# Reading a minibinder's interface with a CHAD domain protein

The starting design is a helical minibinder of 93 residues, modelled with its first and third helices against a CHAD domain-containing protein from a Candidatus Woesearchaeota archaeon.

Target sequence: MATLDDAEGFLVGVENTVKELGEKYNSKQSERVLSSHVWMSDYIDGMVKNKVNRLRDALTTLKDKHVGEFRSVTQFDAIITFCNDISKLLNDINTLYRMRSNYVDIKLKFQYNLPQIEDKIKHMRNRFNIIKGQLTKKTFEYEEDTDWF

Starting design: DEEKKEAYYKAIFAVGSGLEDVDIGIEELEKALDAGEDEDTFMSKLRSLRRKLNDLAETLDGLPESESVREAKEHIELLLKELDELEEKMKNN

Here is the predicted structure of the unmutated complex.
Amino acid sequence: MATLDDAEGFLVGVENTVKELGEKYNSKQSERVLSSHVWMSDYIDGMVKNKVNRLRDALTTLKDKHVGEFRSVTQFDAIITFCNDISKLLNDINTLYRMRSNYVDIKLKFQYNLPQIEDKIKHMRNRFNIIKGQLTKKTFEYEEDTDWF
Amino acid sequence: DEEKKEAYYKAIFAVGSGLEDVDIGIEELEKALDAGEDEDTFMSKLRSLRRKLNDLAETLDGLPESESVREAKEHIELLLKELDELEEKMKNN
Repeated sequence: MATLDDAEGFLVGVENTVKELGEKYNSKQSERVLSSHVWMSDYIDGMVKNKVNRLRDALTTLKDKHVGEFRSVTQFDAIITFCNDISKLLNDINTLYRMRSNYVDIKLKFQYNLPQIEDKIKHMRNRFNIIKGQLTKKTFEYEEDTDWF
Repeated sequence: DEEKKEAYYKAIFAVGSGLEDVDIGIEELEKALDAGEDEDTFMSKLRSLRRKLNDLAETLDGLPESESVREAKEHIELLLKELDELEEKMKNN
């Protein structure tokens, strides 16, 4: 229970930090500022990727604890895969910041990668809600109304 | 610890956001200069941006040394120099 709450906290962290990243990208109009920001690389690594990695690790722990309760295993594996995919997509953006790439290249990478990240987060939330529902029902009532997804 | 790391990253992101706001403000001052804005209004805006840059520098002084802090301080100095140049242009017109 505490580990499930921890995992949801990290998922919320991923959702919020990616939303904030997207809002900052969309609010920037000055090309001089976008192309020289080492602090964006620090934010991506220290906040966004950190939350993604913590979510992945928490779900791995929960998967291991519930190994005998296999209805949720596929959903755990899917979210873990999405976490790894999101980290790779964030690394693409971060590489350009570390290289001090120009505004146009960074803007294009955001245009290509950010929607993919957002889509994977949406799918992670849906699958996490399935896991949460299954574990909650298992605690009180055994698999009564939601046996198919 | 993780709480101190998160506070650092949030602070450096906020400083970066503040620098973006100042850069936009400088672009607006450049347009105002070309449009012939009166000196008193122009200088009021310019002094507001200079104050913001000094506040951001003070925030950075409270943060651990890092490449990001160093880069932000260098950016502040660049923008302060640009404001000085704009002030000189306004007063010489």

Along binder helix 1, Tyr9, Ile12 and Phe13 cover a target patch that includes Trp39, Tyr43 and Met47, while acidic side chains pair with target Arg32, Lys51 and Arg54. Helix 3 lies against target Val38 and Trp39. All structures here are computed, so every effect on binding is a prediction rather than a measurement.

## Phe13Met

Binder Phe13 rests against target Lys24, Met40 and Tyr43. Would the Phe13Met variant be a stronger or a weaker candidate for binding?

Prediction: Weaker, it seems. The variant has no reliable placement on the target, perhaps because flexible methionine cannot stand in for a flat, rigid ring. The starting design remains the working design.

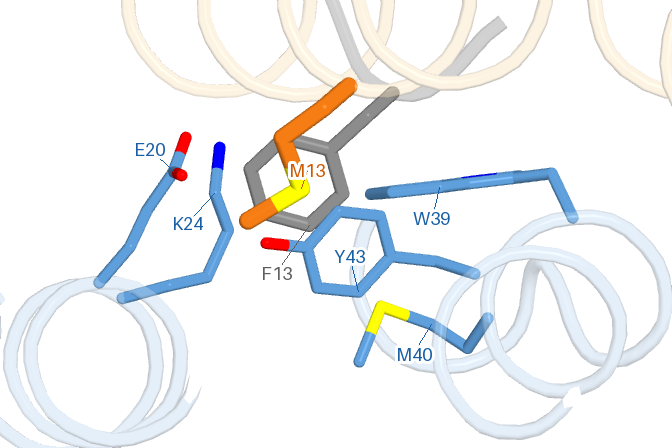
Phe13Met, with the old side chain gray, the new one orange, and target residues including Lys24, Met40 and Tyr43 blue. Each close-up shows one of several predicted models, with close polar atoms joined by dashes; the text goes by what most predictions agree on, which may be fewer bonds.

## Glu6Gln

Binder Glu6, in helix 1, touches target Met47 and forms a salt bridge with Lys51. Is Glu6Gln likely to strengthen binding?

Prediction: No, it probably weakens it. The modelled pose becomes uncertain. Glutamine has nearly glutamate's shape, which points to the lost charge as the cause.

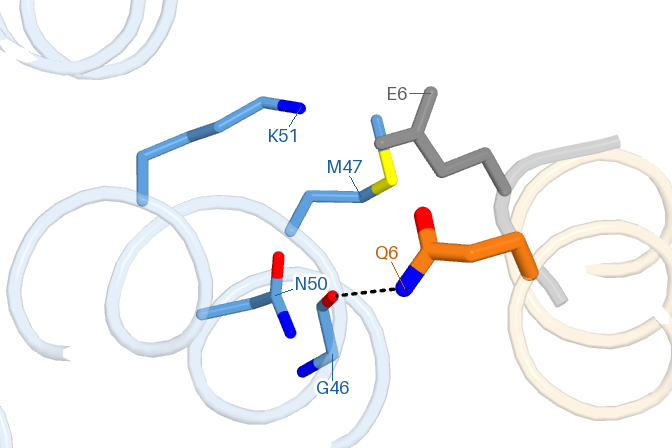
Glu6Gln beside target Met47, Asn50 and Lys51.

## Ser17Thr/Ala72Leu/Glu82Asp

Binder Ser17, in helix 1, grazes target Lys24. In helix 3, Ala72 touches target Trp39 and Glu82 pairs with target Arg32. Is predicted binding worse or better with Ser17Thr/Ala72Leu/Glu82Asp?

Prediction: Much better. Thr17 settles against target Lys24, while Leu72 and Asp82 keep their predecessors' partners. Among other shifts, binder Tyr8 gains a hydrogen bond to target Asp42, and Glu67 loses its salt bridge to target Arg100. Fuller packing may explain the gain, though no single replacement can be credited. This becomes the working design.

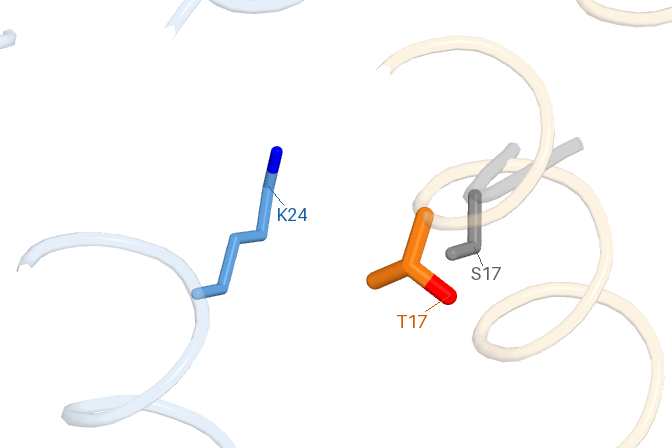
Ser17Thr beside target Lys24.

## Asp34Glu/Leu78Glu

Neither binder Asp34, in helix 1, nor Leu78, in helix 3, touches the target consistently. Would Asp34Glu/Leu78Glu make a stronger or a weaker candidate?

Prediction: Stronger, it seems. Neither glutamate makes a lasting contact in this model, and binder Asp23 trades a hydrogen bond to target Ser30 for packing against Arg32. The contacts leave the gain unexplained. Both replacements carry forward.

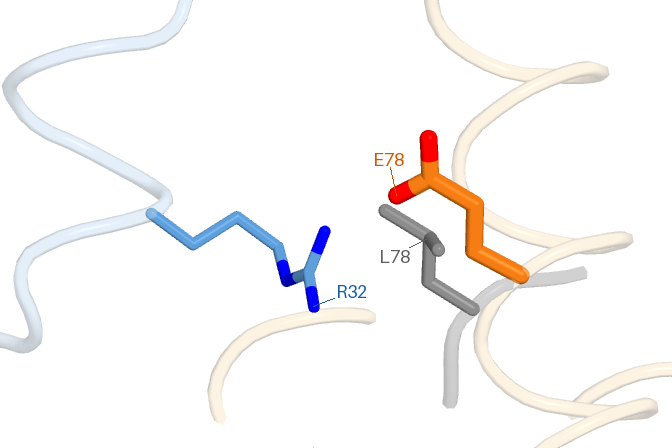
Leu78Glu shown with target Arg32.

## Glu6Leu/Ser68Leu/Glu71Lys

Binder Glu6 pairs with target Lys51. In helix 3, Ser68 hydrogen-bonds to target Asp42, and Glu71 to the backbone of target His37, Val38 and Trp39. Is Glu6Leu/Ser68Leu/Glu71Lys likely to strengthen binding?

Prediction: No, it probably weakens it greatly. No dependable complex emerges. Three polar attachments are altered together, and any of them could account for the loss.

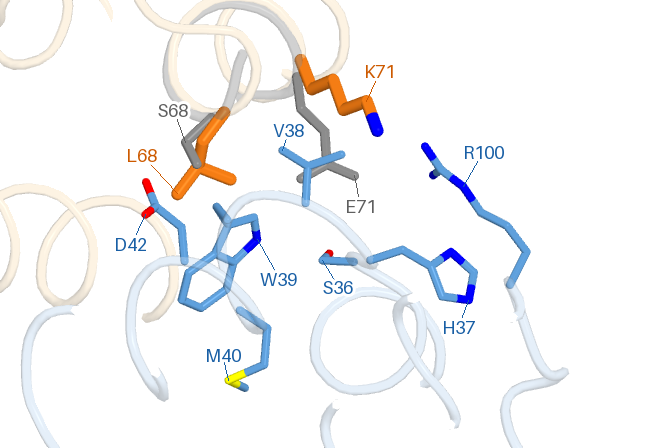
Ser68Leu and Glu71Lys, laid onto the working design's pose near target His37, Val38, Trp39 and Asp42.

## Glu71Lys/Leu72Lys

Binder Glu71 holds the target backbone around Val38, and neighbouring Leu72 leans on target Trp39. Is predicted binding worse or better with Glu71Lys/Leu72Lys?

Prediction: Much worse. The binder's position is left in doubt. Lysine cannot accept hydrogen bonds from backbone amides, and it may also be a poor substitute for leucine against the ring.

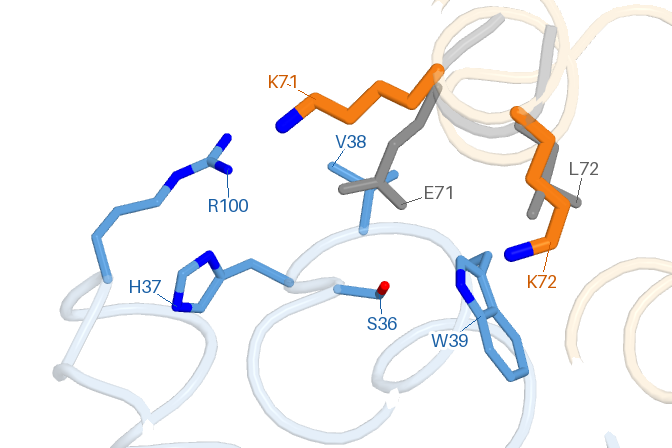
Glu71Lys/Leu72Lys, laid onto the working design's pose near target Val38, Trp39 and Arg100.

## Tyr8Arg/Thr17Leu/Leu72Ala

In the working design, Tyr8 hydrogen-bonds to target Asp42, Thr17 meets target Lys24 and Trp39, and Leu72 shares that tryptophan. Would Tyr8Arg/Thr17Leu/Leu72Ala be a stronger or a weaker candidate?

Prediction: Far weaker, it seems. With no trustworthy pose to inspect, crowding at binder position 17, reduced packing at 72 and loss of the tyrosine all remain possible causes.

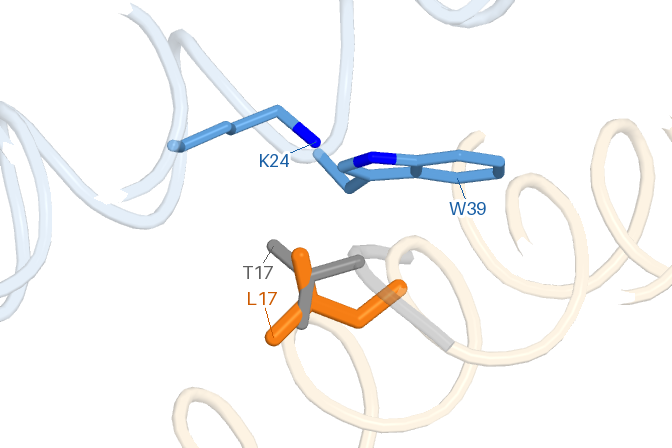
Thr17Leu beside target Lys24 and Trp39.

## Lys10Tyr/Phe13Pro/His75Ala

Binder Lys10 touches target Met47, and Phe13 sits among target Glu20, Leu21, Lys24, Trp39 and Tyr43. Binder His75, in helix 3, brushes target Arg32 and Ser36. Is Lys10Tyr/Phe13Pro/His75Ala likely to strengthen binding?

Prediction: No, it probably weakens it sharply. The variant cannot be placed with confidence. Proline is a natural suspect, since it removes the aromatic ring and tends to break helices, but its effect is not isolated.

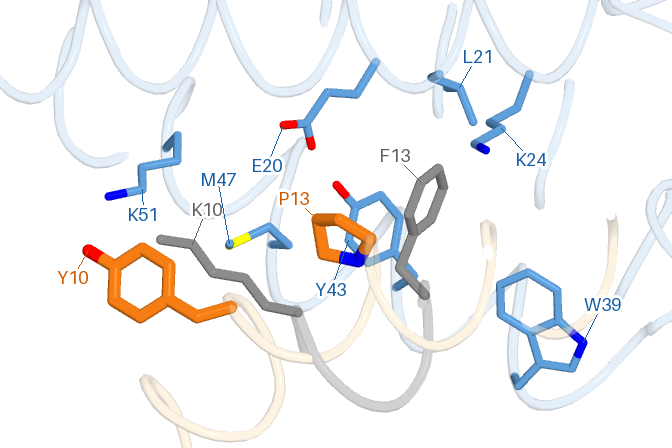
Lys10Tyr and Phe13Pro, laid onto the working design's pose near target Leu21, Tyr43 and Met47.

## Glu6Phe

Binder Glu6 lies against target Met47, its charge matched by target Lys51. Is predicted binding worse or better with Glu6Phe?

Prediction: Worse. Phe6 packs against target Met47 and Asn50, but the salt bridge is gone. Together with Glu6Gln, this suggests that neither similar shape nor extra packing makes up for the charge.

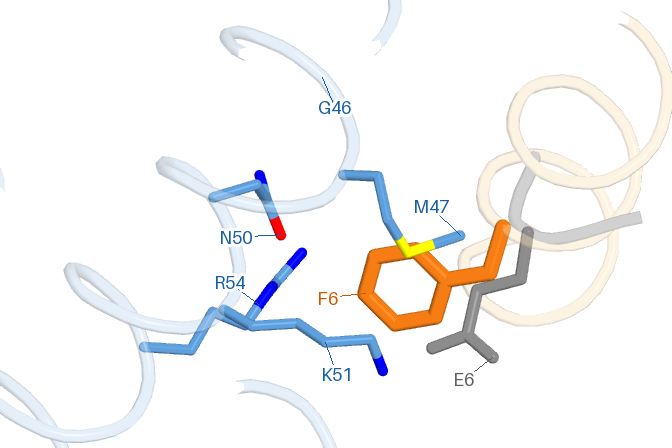
Glu6Phe beside target Met47, Asn50 and Lys51.

## Tyr9Glu

Binder Tyr9 lies across target Asp42, Tyr43, Gly46 and Met47. Would the Tyr9Glu variant be a stronger or a weaker candidate?

Prediction: Far weaker, it seems. Glu9 reaches the same residues but brings a negative charge close to target Asp42. Repulsion and the loss of a broad ring over the glycine probably outweigh new contacts elsewhere, such as a hydrogen bond from binder His75 to target Arg32.

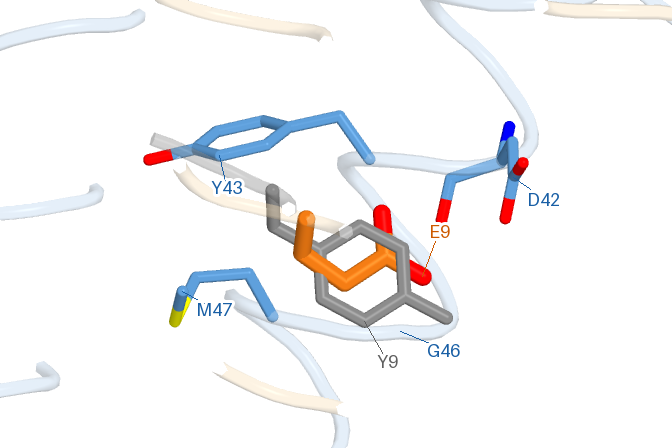
Tyr9Glu beside target Asp42, Tyr43, Gly46 and Met47.

## Tyr9Thr/Ile24Ser

Binder Tyr9 covers the target helix around Gly46, while Ile24, farther along helix 1, touches target Lys28. Is Tyr9Thr/Ile24Ser likely to strengthen binding?

Prediction: No, it probably weakens it greatly. The model gives no convincing arrangement. Both new side chains are small and polar, so packing may be lost at either site or both.

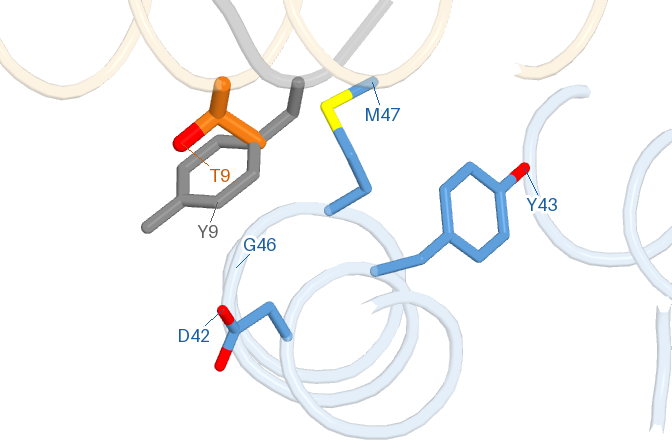
Tyr9Thr shown with target Asp42, Tyr43, Gly46 and Met47.

## Phe13Val/Glu20Leu/Asp23Glu

Binder Phe13 nestles by target Leu21 and Tyr43, binder Glu20 touches target Val33, and binder Asp23 pairs with target Arg32. Is predicted binding worse or better with Phe13Val/Glu20Leu/Asp23Glu?

Prediction: Much worse. How the variant would sit is unclear. Losing the ring is a plausible cause, given Phe13Met, although the other replacements may contribute.

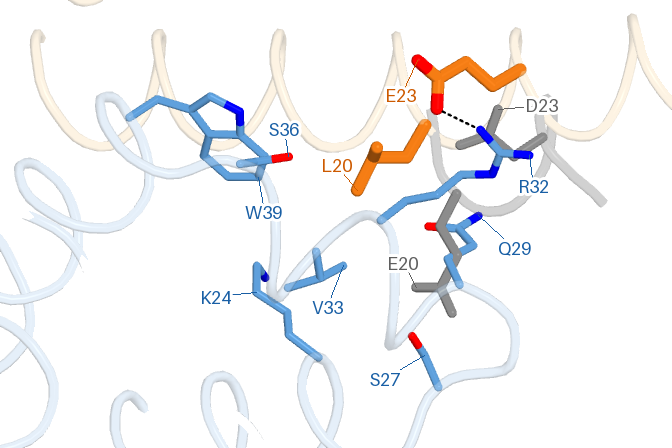
Glu20Leu and Asp23Glu shown with target Gln29, Arg32 and Val33.

## Glu67Arg

Binder Glu67, in helix 3, rests on target Val38. Would Glu67Arg make a stronger or a weaker candidate?

Prediction: Weaker, it seems. Arg67 keeps that contact but puts a positive charge near target Arg100, and binder Glu71 loses its hydrogen bonds to the backbone of target His37 and Val38. Repulsion may loosen the hold on this loop.

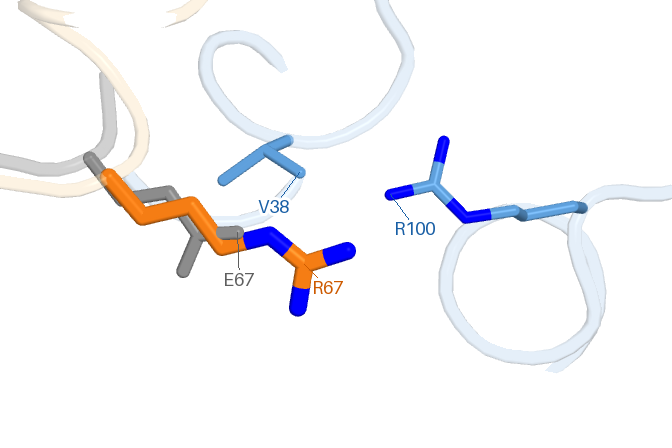
Glu67Arg beside target Val38 and Arg100.

## His75Ile

Binder His75 makes only glancing contact with target Arg32 and Ser36. Is His75Ile likely to strengthen binding?

Prediction: Yes, likely. Ile75 only skims those residues and target Val33. Elsewhere, binder Tyr9 gains a hydrogen bond to target Asp42, and binder Leu19 and Glu20 reach target Val33 and Ser30 respectively, while binder Ile12 and Asp23 lose some packing. The benefit may be indirect, through a reseating of helix 1. The replacement joins the working design.

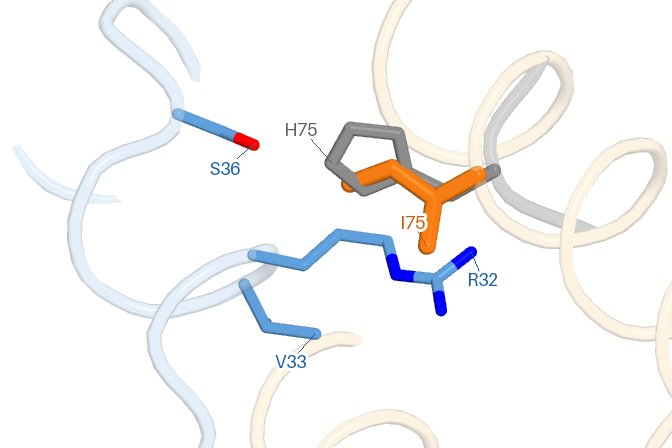
His75Ile beside target Arg32, Val33 and Ser36.

## Asp23Gln/Glu67Val

Binder Asp23 now hydrogen-bonds to target Ser30 and pairs with Arg32, while binder Glu67 rests on target Val38. Is predicted binding worse or better with Asp23Gln/Glu67Val?

Prediction: Worse. Gln23 touches target Ser30 and Leu34 without the hydrogen bond or salt bridge, and Val67 scarcely reaches target Val38. Binder Tyr9 also loses its hydrogen bond. New packing elsewhere apparently fails to compensate, and either replacement could be responsible.

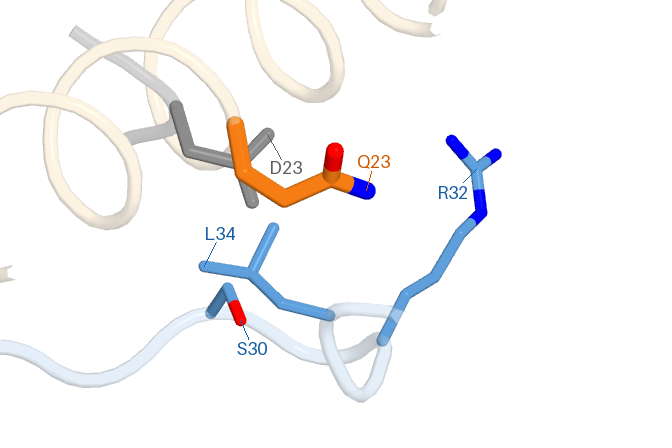
Asp23Gln beside target Ser30, Arg32 and Leu34.

## What this target wants from a binder

The best design carries Ser17Thr/Asp34Glu/Ala72Leu/His75Ile/Leu78Glu/Glu82Asp and is predicted to be a far better candidate than the starting design.

Final design: DEEKKEAYYKAIFAVGTGLEDVDIGIEELEKALEAGEDEDTFMSKLRSLRRKLNDLAETLDGLPESESVRELKEIIEELLKDLDELEEKMKNN

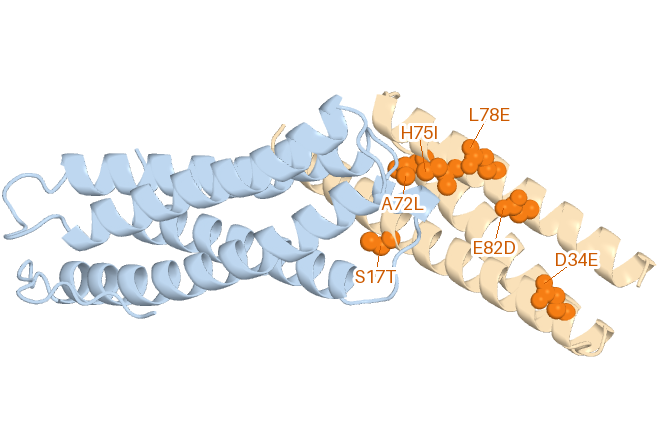
The whole final complex, with the target pale blue, the binder pale orange and side chains that differ from the start as orange spheres.

The predictions favor aromatic rings at binder positions 9 and 13, against the target surface around Tyr43, flanked by acidic side chains. Binder Glu6 pairs with target Lys51, and in the final model binder Asp23, Glu78 and Asp82 all pair with target Arg32.

On helix 3, they favor isoleucine over histidine at 75 and glutamate over arginine at 67. Support for other binder positions comes only from combined replacements: Thr17 against target Lys24, Leu72 against target Trp39, and hydrogen bonds from Ser68 to target Asp42 and from Glu71 to the target backbone.

The models discourage removing the charge at binder position 6, giving up either central ring, or placing like charges beside target Asp42 or Arg100. Proline within helix 1 and lysine at binder position 71 also look risky, though neither is tested alone.